Engineer: Which surface of the ribonuclease VapC does this antibody Fv cover?

The target: MIVLDAGVLIAHLAVEDVHRDAAFEILDTEDDLLIHPLTLAEALVHPARVGTEREDLARIDSLGLLRREESVDEPVRIARLRAASSMKLPDCAVLATAESFGATLATFDRRLADVARSRGVEVVGV

The starting design: VH: QVQLVQSGAEVKKPGASVKVSCKASGYILIPGIRSWVRQAPGQGIEWMGWINLNNGETNYAQKVQGRVTMTTDRSTSTAYMDLRSLRSDDTAVYYCARLRYLELDDPPYFTNMGVWGQGTTVTVSS VL: DVVMTQSPLSLPVTLGQPASISCRSSQSLVRSKRRRGLNWFQQRPGQSPRRLIYKISKRYSGVPDRFSGSGSGTDFTLKISRVEAEDVGFYYCMQLLQAPLTFGGGTKVEIK

In silico complex, binder last:
């Protein structure tokens, strides 16, 4: 199981992105792909600014990304990660999700990758 | 883990119809394509069609065109296959499977079809 | 439509011996480095199909390393290096390049 950050989805949606091929290789997998709702929203911010958010959501939907029901524990887990680090809440949500499922985290963000590895989470992308 | 759970076995008479359900479990939403196949006793696997859970679009195999209707309940990640005007040669195990793809370009890029339901035995006898 | 042809139809094997299954397609299943649309499935007696190999040669997670896939163009092979009792059943190739999705006729592997 692989949890995606927004950077992976953004790179896949972009016409030109330095990480486009790397994002494609991460997404081109037999493993289940998991996304947090905040991560999906983050990936759609630029599409929304340019009016393509519905088209880009349809492209993301075709990936068959898994989403989980809200967990009673999730707000506390995210809050603890935010309090213990300088990470923004979306990154905390991604990392908390990876920890909850024992999943690999996919990111191109070296700071998120370093925090994830320090907490025993496997990382791909950097 | 993602699981596809199908409805129970059915015994039908010629001329009747059958509706088989296929529900994803373990997660809130599993968008994308559900593919339907069948396997007659002692025979190989035959593709019947697919439905896109995201938009309800269907693609039916020529052999069952006009007798099959595939529908969805996106809110429960459930796909349905309704086969009408049953004949004895429709006796088979019916499987649903998750078909994933990365790109909607022509041709589309399908990644895998590795998640299968447990199967639904449909027996058509007088 | 892409026609998929498997051989042999029946393959009796002695435990611990290798098995080899052939699959041919009526069109190339290799469209690019990434578009390699040949998959292999196992179906044990009384069970649903189980994923083995995708993109000609890549094993799914949890598939034992005694299973390997090879081939290119229109000719493909599934090998089992040493057959175990649990490997009894049917093996199917499938093309995943275009609708309609099409399967080989299957190969029955059984112990002598």
């Amino acid at each position: 199981m692989i949890v995606l950050d927004a950077g992976v989805l953004i790179a896949h949606l972009a016409v030109e992105d330095v990480h486009r091929d790397a994002a494609f290789e991460i997404l081109d997998t037999e493993d289940d792909l998991l996304i947090h709702p905040l991560t999906l929203a983050e990936a759609l911010v630029h599409p929304a600014r340019v009016g393509t958010e519905r088209e880009d959501l349809a492209r993301i939907d075709s990936l068959g990304l898994l989403r989980r029901e809200e967990s009673v524990d999730e707000p506390v887990r995210i809050a603890r990660l935010r309090a213990a680090s300088s990470m923004k809440l979306p990154d905390c949500a991604v990392l908390a999700t990876a920890e909850s499922f024992g999943a690999t985290l996919a990111t191109f963000d070296r700071r998120l990758a370093d925090v994830a590895r320090s907490r025993g989470v496997e990382v791909v992308g950097v | 883990q993602v699981q596809l759970v199908q409805s129970g076995a059915e015994v039908k008479k010629p001329g009747a119809s059958v509706k088989v359900s296929c529900k994803a479990s373990g997660y809130i939403l599993i968008p994308g394509i559900r593919s339907w196949v069948r396997q007659a006793p002692g025979q190989g696997i035959e593709w019947m069609g697919w439905i896109n859970l995201n938009n309800g679009e269907t693609n039916y195999a020529q052999k069952v065109q006009g007798r099959v209707t595939m529908t969805t309940d996106r809110s429960t990640s459930t796909a349905y296959m309704d086969l009408r005007s049953l004949r004895s040669d429709d006796t088979a195990v019916y499987y649903c499977a998750r078909l994933r793809y990365l790109e909607l370009d022509d041709p589309p890029y399908f990644t895998n079809m590795g998640v299968w339901g447990q199967g639904t035995t449909v027996t058509v006898s007088s | 439509d892409v026609v998929m042809t498997q051989s042999p139809l029946s393959l009796p094997v002695t435990l611990g011996q290798p098995a080899s299954i052939s699959c041919r397609s009526s069109q190339s299943l290799v469209r690019s480095k990434r578009r390699r649309g040949l998959n292999w499935f196992q179906q044990r007696p009384g069970q649903s199909p189980r994923r083995l190999i995708y993109k000609i040669s890549k094993r799914y997670s949890g598939v034992p390393d005694r299973f390997s896939g090879s081939g290119s163009g229109t000719d493909f092979t599934l090998k089992i290096s040493r057959v175990e009792a649990e490997d009894v059943g049917f093996y199917y190739c499938m093309q995943l390049l275009q609708a309609p999705l099409t399967f080989g006729g299957g190969t029955k592997v059984e112990i002598k």

Analyst: It covers two helical stretches and their adjoining loops, a mix of acidic and hydrophobic residues. All structures and binding outcomes here are computed, not measured. Numbering is sequential along each chain; binder residues carry VH or VL, and the rest are the target's.

Engineer: Step one changes VH: E to Y at position 103, L to Y at 104, D to G at 106 and Y to F at 109. What happens?

Analyst: Computed binding goes up, and this becomes the working design. VH Y103 leaves F24 for H12, L13 and R59. VH Y104 leaves S62 to lie against F24 and hydrogen-bond with R20 and D21. VH F109 trades a D28 hydrogen bond for F24 contact. Broader aromatic coverage probably helps, though no mutation is isolated.

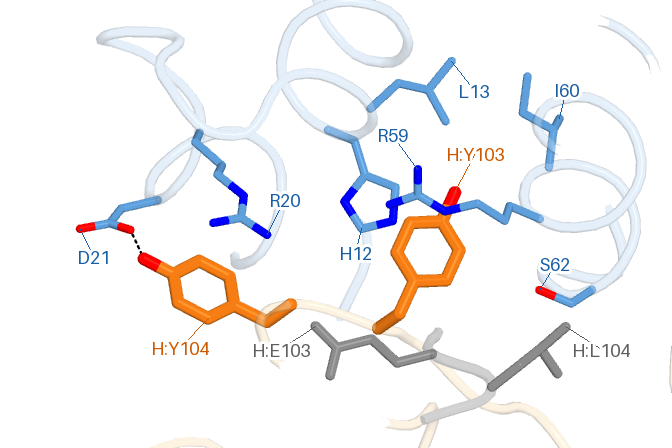
VH E to Y at position 103 and L to Y at 104, old side chains gray and new orange, with target residues including H12, R20, D21 and R59 in blue. In every panel, a dashed line is a polar contact in that particular model; a bond that most other predictions lack is treated as absent in the text.

Engineer: What about VH P to G at position 31, VH Y to R at 101 and VL R to I at 35?

Analyst: The design ranks higher, so all three stay. VH R101 keeps the tyrosine's contact with S62 and adds backbone hydrogen bonds to it, which may explain the gain. VH G31 only grazes the target, and VL I35 makes no lasting contact.

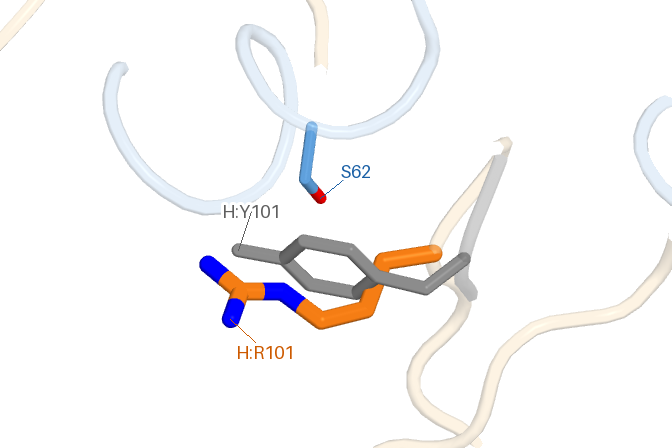
VH Y to R at position 101, with target S62.

Engineer: And VH R to K at position 100, R to I at 101 and Y to N at 104, with VL Y to F at 54?

Analyst: The modelled interaction gets weaker, and they are dropped. VH R100 bonds to the backbone of T29, D31 and L63; lysine, lacking the branched guanidinium, reaches L27 and T29 instead. VH I101 loses the S62 bonds and VH N104 disengages. Any of these losses could matter.

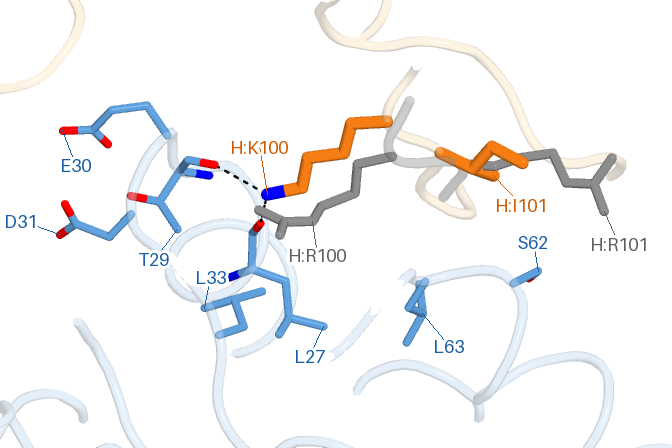
VH R to K at position 100 and R to I at 101, with target T29, D31, S62 and L63.

Engineer: How do VH L to E at position 29, VH G to P at 31 and VL A to L at 99 fare?

Analyst: Computed binding is about level, so the working design stands. VH E29 meets L66 as leucine does, and VL L99 stays clear of the target. VH P31 brushes D61, while neighbouring VH G32 loses its backbone bond there.

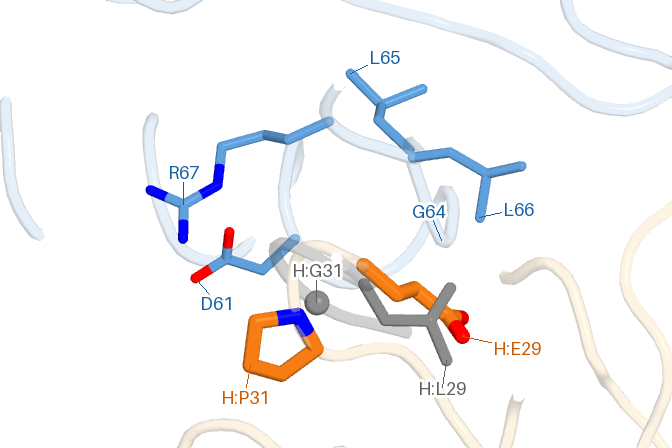
VH L to E at position 29 and G to P at 31, with target D61, G64 and L66.

Engineer: What of VH D to G at position 105 with VL Y to S at 60?

Analyst: The pair ranks about the same and is not kept. VH G105 gives up a salt bridge with R20, and VL S60 loses most of the contact with E30. Both interactions seem dispensable here.

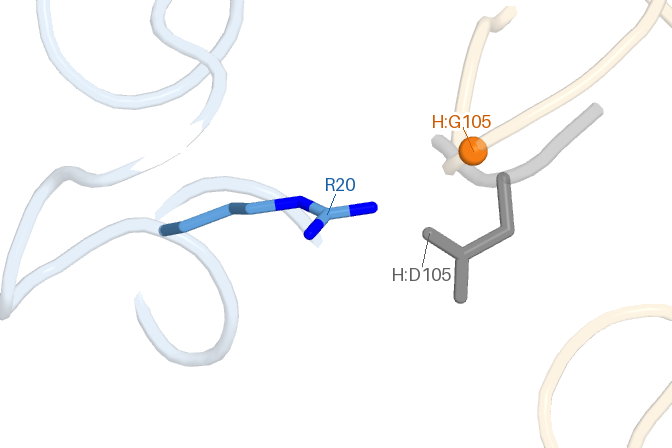
VH D to G at position 105, with target R20.

Engineer: Next come VH R to M at position 101, VH Y to K at 104 and VL R to S at 34.

Analyst: That design is predicted to bind more weakly and is set aside. VH M101 preserves the S62 bonds. VH K104 forms a salt bridge with D21 but loses R20, and VL S34 forfeits salt bridges with D21 and E25. The cost may lie along this helix, though bonds to the T29 and E30 backbone also go.

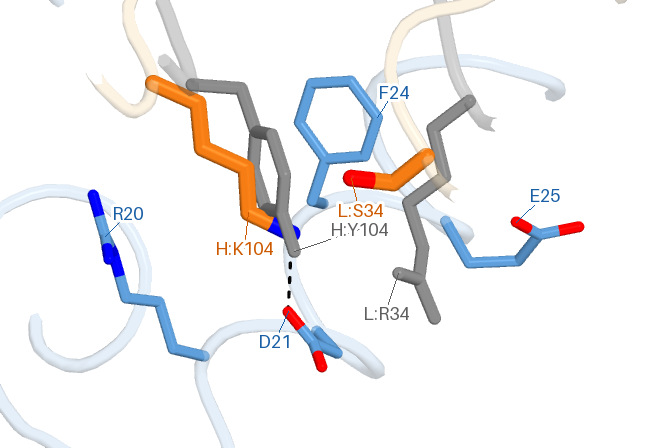
VH Y to K at position 104 and VL R to S at 34, with target R20, D21, F24 and E25.

Engineer: And VH G to V at position 32, with VL R to Q at 34 and Y to V at 54?

Analyst: Computed binding goes down, so none is kept. VH V32 exchanges glycine's backbone bond with D61 for contact with G64. Neutral VL Q34 loses the salt bridges, and the shorter VL V54 no longer reaches E30. Their effects cannot be separated.

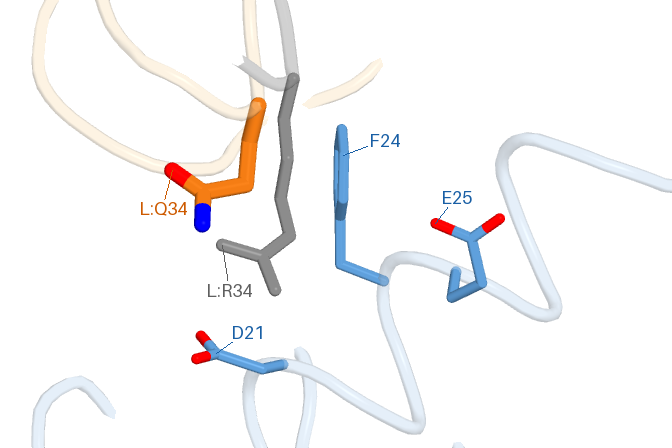
VL R to Q at position 34, with target D21, F24 and E25.

Engineer: What comes of VH G to D at position 31 and VL R to P at 34?

Analyst: The modelled interaction hardly changes, and the working design stays. VL P34 also loses the salt bridges. VH D31 gains one with R67 and a backbone bond to L65, but sits near the like-charged D61. Either gains offset losses, or VL R34's bridges matter little.

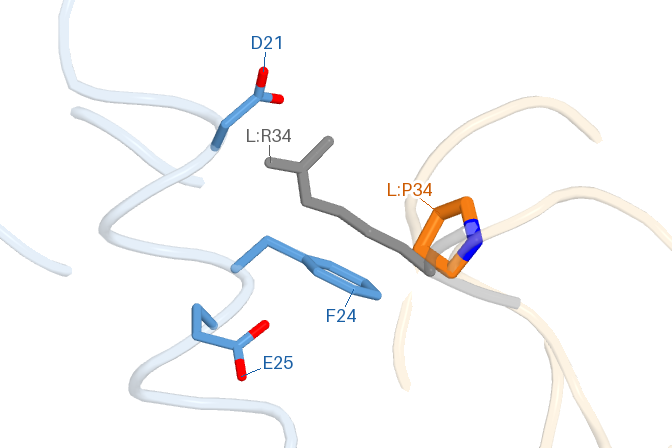
VL R to P at position 34, with target D21, F24 and E25.

Engineer: How about VH L to V at position 29 and N to S at 55?

Analyst: This step ranks higher and is carried forward. VH V29 retains the L66 contact, VH S55 has no stable partner, and VH Y27 newly touches L34. The contacts do not clearly explain the gain.

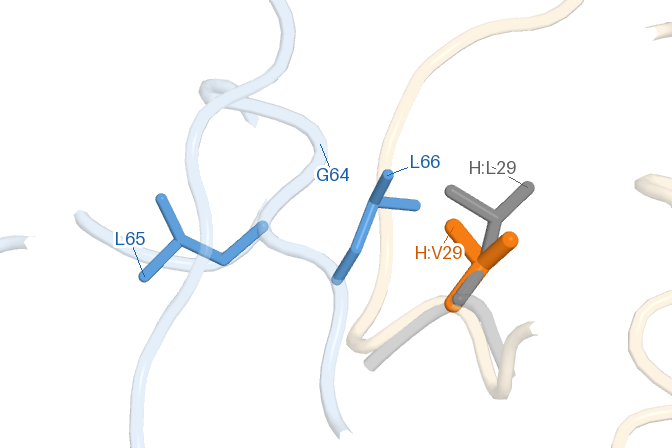
VH L to V at position 29, with target G64, L65 and L66.

Engineer: Then VH I to F at position 33 and N to S at 54?

Analyst: The result is predicted to bind more tightly and becomes the working design. VH F33 rests against S62, where isoleucine makes no lasting contact, and the smaller VH S54 keeps the hydrogen bond to D61. The ring plausibly fills a gap, but either mutation could contribute.

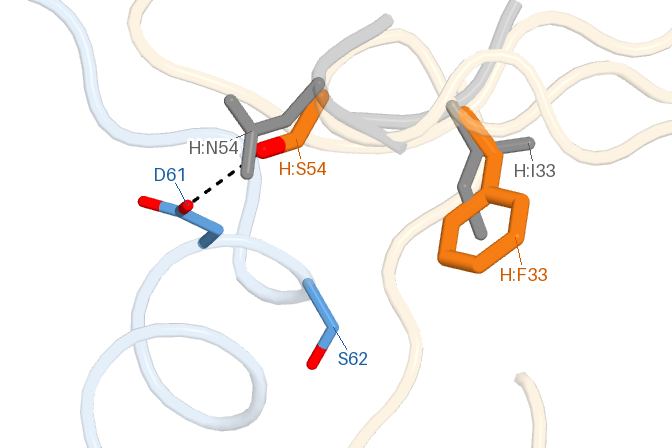
VH I to F at position 33 and N to S at 54, with target D61 and S62.

Engineer: What about VH G to P at position 31, F to I at 33 and S to N at 54?

Analyst: Computed binding goes down sharply, and the set is discarded. It undoes the previous step: VH I33 only skims S62, though VH N54 still bonds to D61. VH P31 meets L65 and R67, while VH I30 and VH I28 respectively lose packing there. Proline is tolerated in step four, so any penalty from it seems to depend on context.

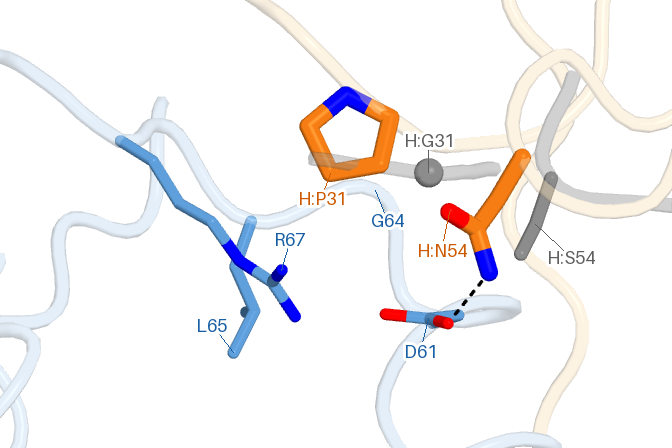
VH G to P at position 31 and S to N at 54, with target D61, L65 and R67.

Engineer: And VH D to G at position 105 with M to G at 113?

Analyst: The modelled interaction gets much weaker, so neither stays. The R20 salt bridge and a faint E30 contact disappear, as do bonds from VH Q1 and VH R98 to E30's backbone. Since step five tolerates VH G105, suspicion falls on VH G113, which may loosen the loop's base.

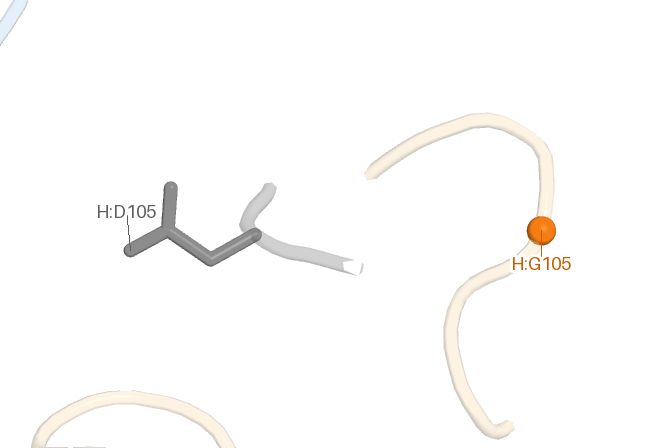
VH D to G at position 105, with the old binder laid onto the new pose and no target residue near enough to draw.

Engineer: What follows from VH G to Y at position 32, Y to S at 103 and G to E at 114?

Analyst: It ranks far lower and is dropped; its pose is too uncertain to read contacts from. In the working design, VH G32 and VH G114 bond through their backbones to D61 and E30, and VH Y103 lies against R59. Crowding or repulsion from E30 is possible, but conjectural.

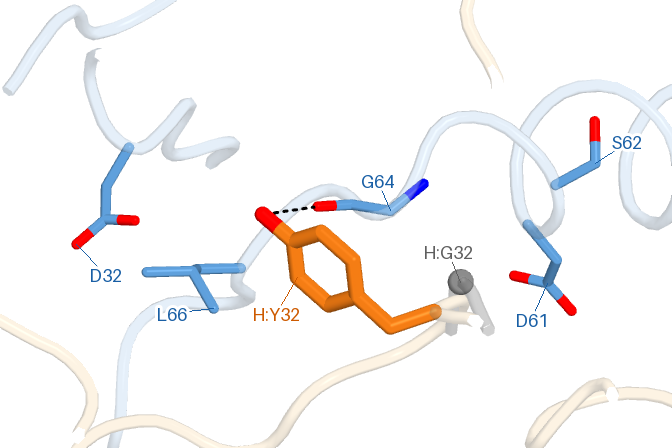
VH G to Y at position 32, with target D32, D61, S62 and G64.

Engineer: Now VH F to W at position 33, Y to I at 103 and V to I at 115, plus VL Y to E at 60?

Analyst: This version is predicted to bind more weakly and is not adopted. VH W33 and VH I103 keep their partners, S62 and R59, and VH I115 gains D31. VL E60 replaces a ring against E30 with a negative charge near D31, so repulsion is a plausible cause.

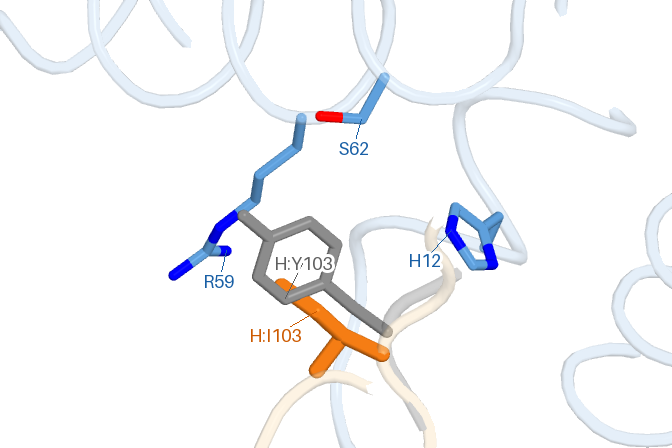
VH Y to I at position 103, with target H12, R59 and S62.

Engineer: And VH G to Y at position 26 with I to Y at 30?

Analyst: Computed binding holds about steady, leaving the working design unchanged. VH Y26 loses glycine's backbone bond to R68, while VH Y30 adds contact with I35 and L66. The two may cancel.

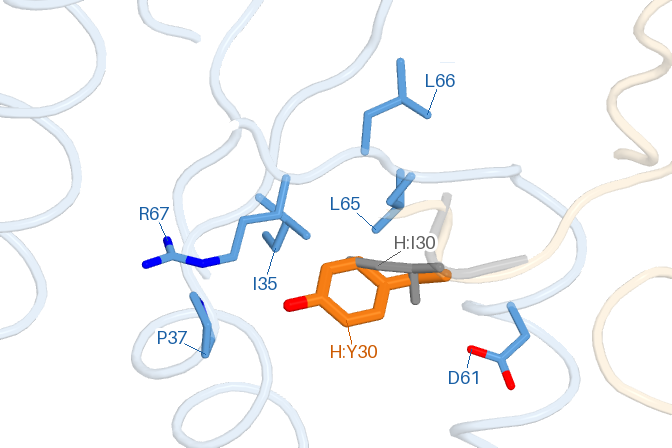
VH I to Y at position 30, with target I35, L65, L66 and R67.

Engineer: Which design is best overall?

Analyst: The one combining steps one, two, nine and ten. It ranks far higher than the start, with a confidently predicted interface.

Its sequence: VH: QVQLVQSGAEVKKPGASVKVSCKASGYIVIGGFRSWVRQAPGQGIEWMGWINLSSGETNYAQKVQGRVTMTTDRSTSTAYMDLRSLRSDDTAVYYCARLRRLYYDGPPFFTNMGVWGQGTTVTVSS VL: DVVMTQSPLSLPVTLGQPASISCRSSQSLVRSKRIRGLNWFQQRPGQSPRRLIYKISKRYSGVPDRFSGSGSGTDFTLKISRVEAEDVGFYYCMQLLQAPLTFGGGTKVEIK

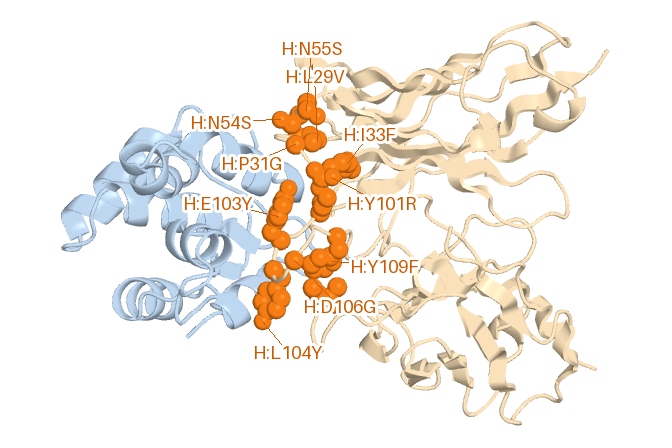
The whole final complex, target pale blue and binder pale orange, with side chains that differ from the start as orange spheres.

Engineer: So what does this target want from a binder?

Analyst: The predictions favor backbone pairing from VH I28, VH I30 and VH G32 to R67, L65 and D61, and from VH R101 to S62. They favor arginines at VH 98 and 100 for D32 and the exposed loop backbone. Around F24 they prefer hydrophobic side chains, VH L102, VH Y104 and VH F109, with further rings at VH 103 against R59 and VH 33 against S62, and a small polar residue at VH 54 for D61. Positive VL residues at 34, 55 and 58 complement D21, E25 and D28, although VL R34 appears replaceable in one setting.

They disfavor bulk at VH 32, glycine at VH 113, losing the ring at VH 104, and added acids near E30 and D31. Because every step combines mutations, each preference remains an inference.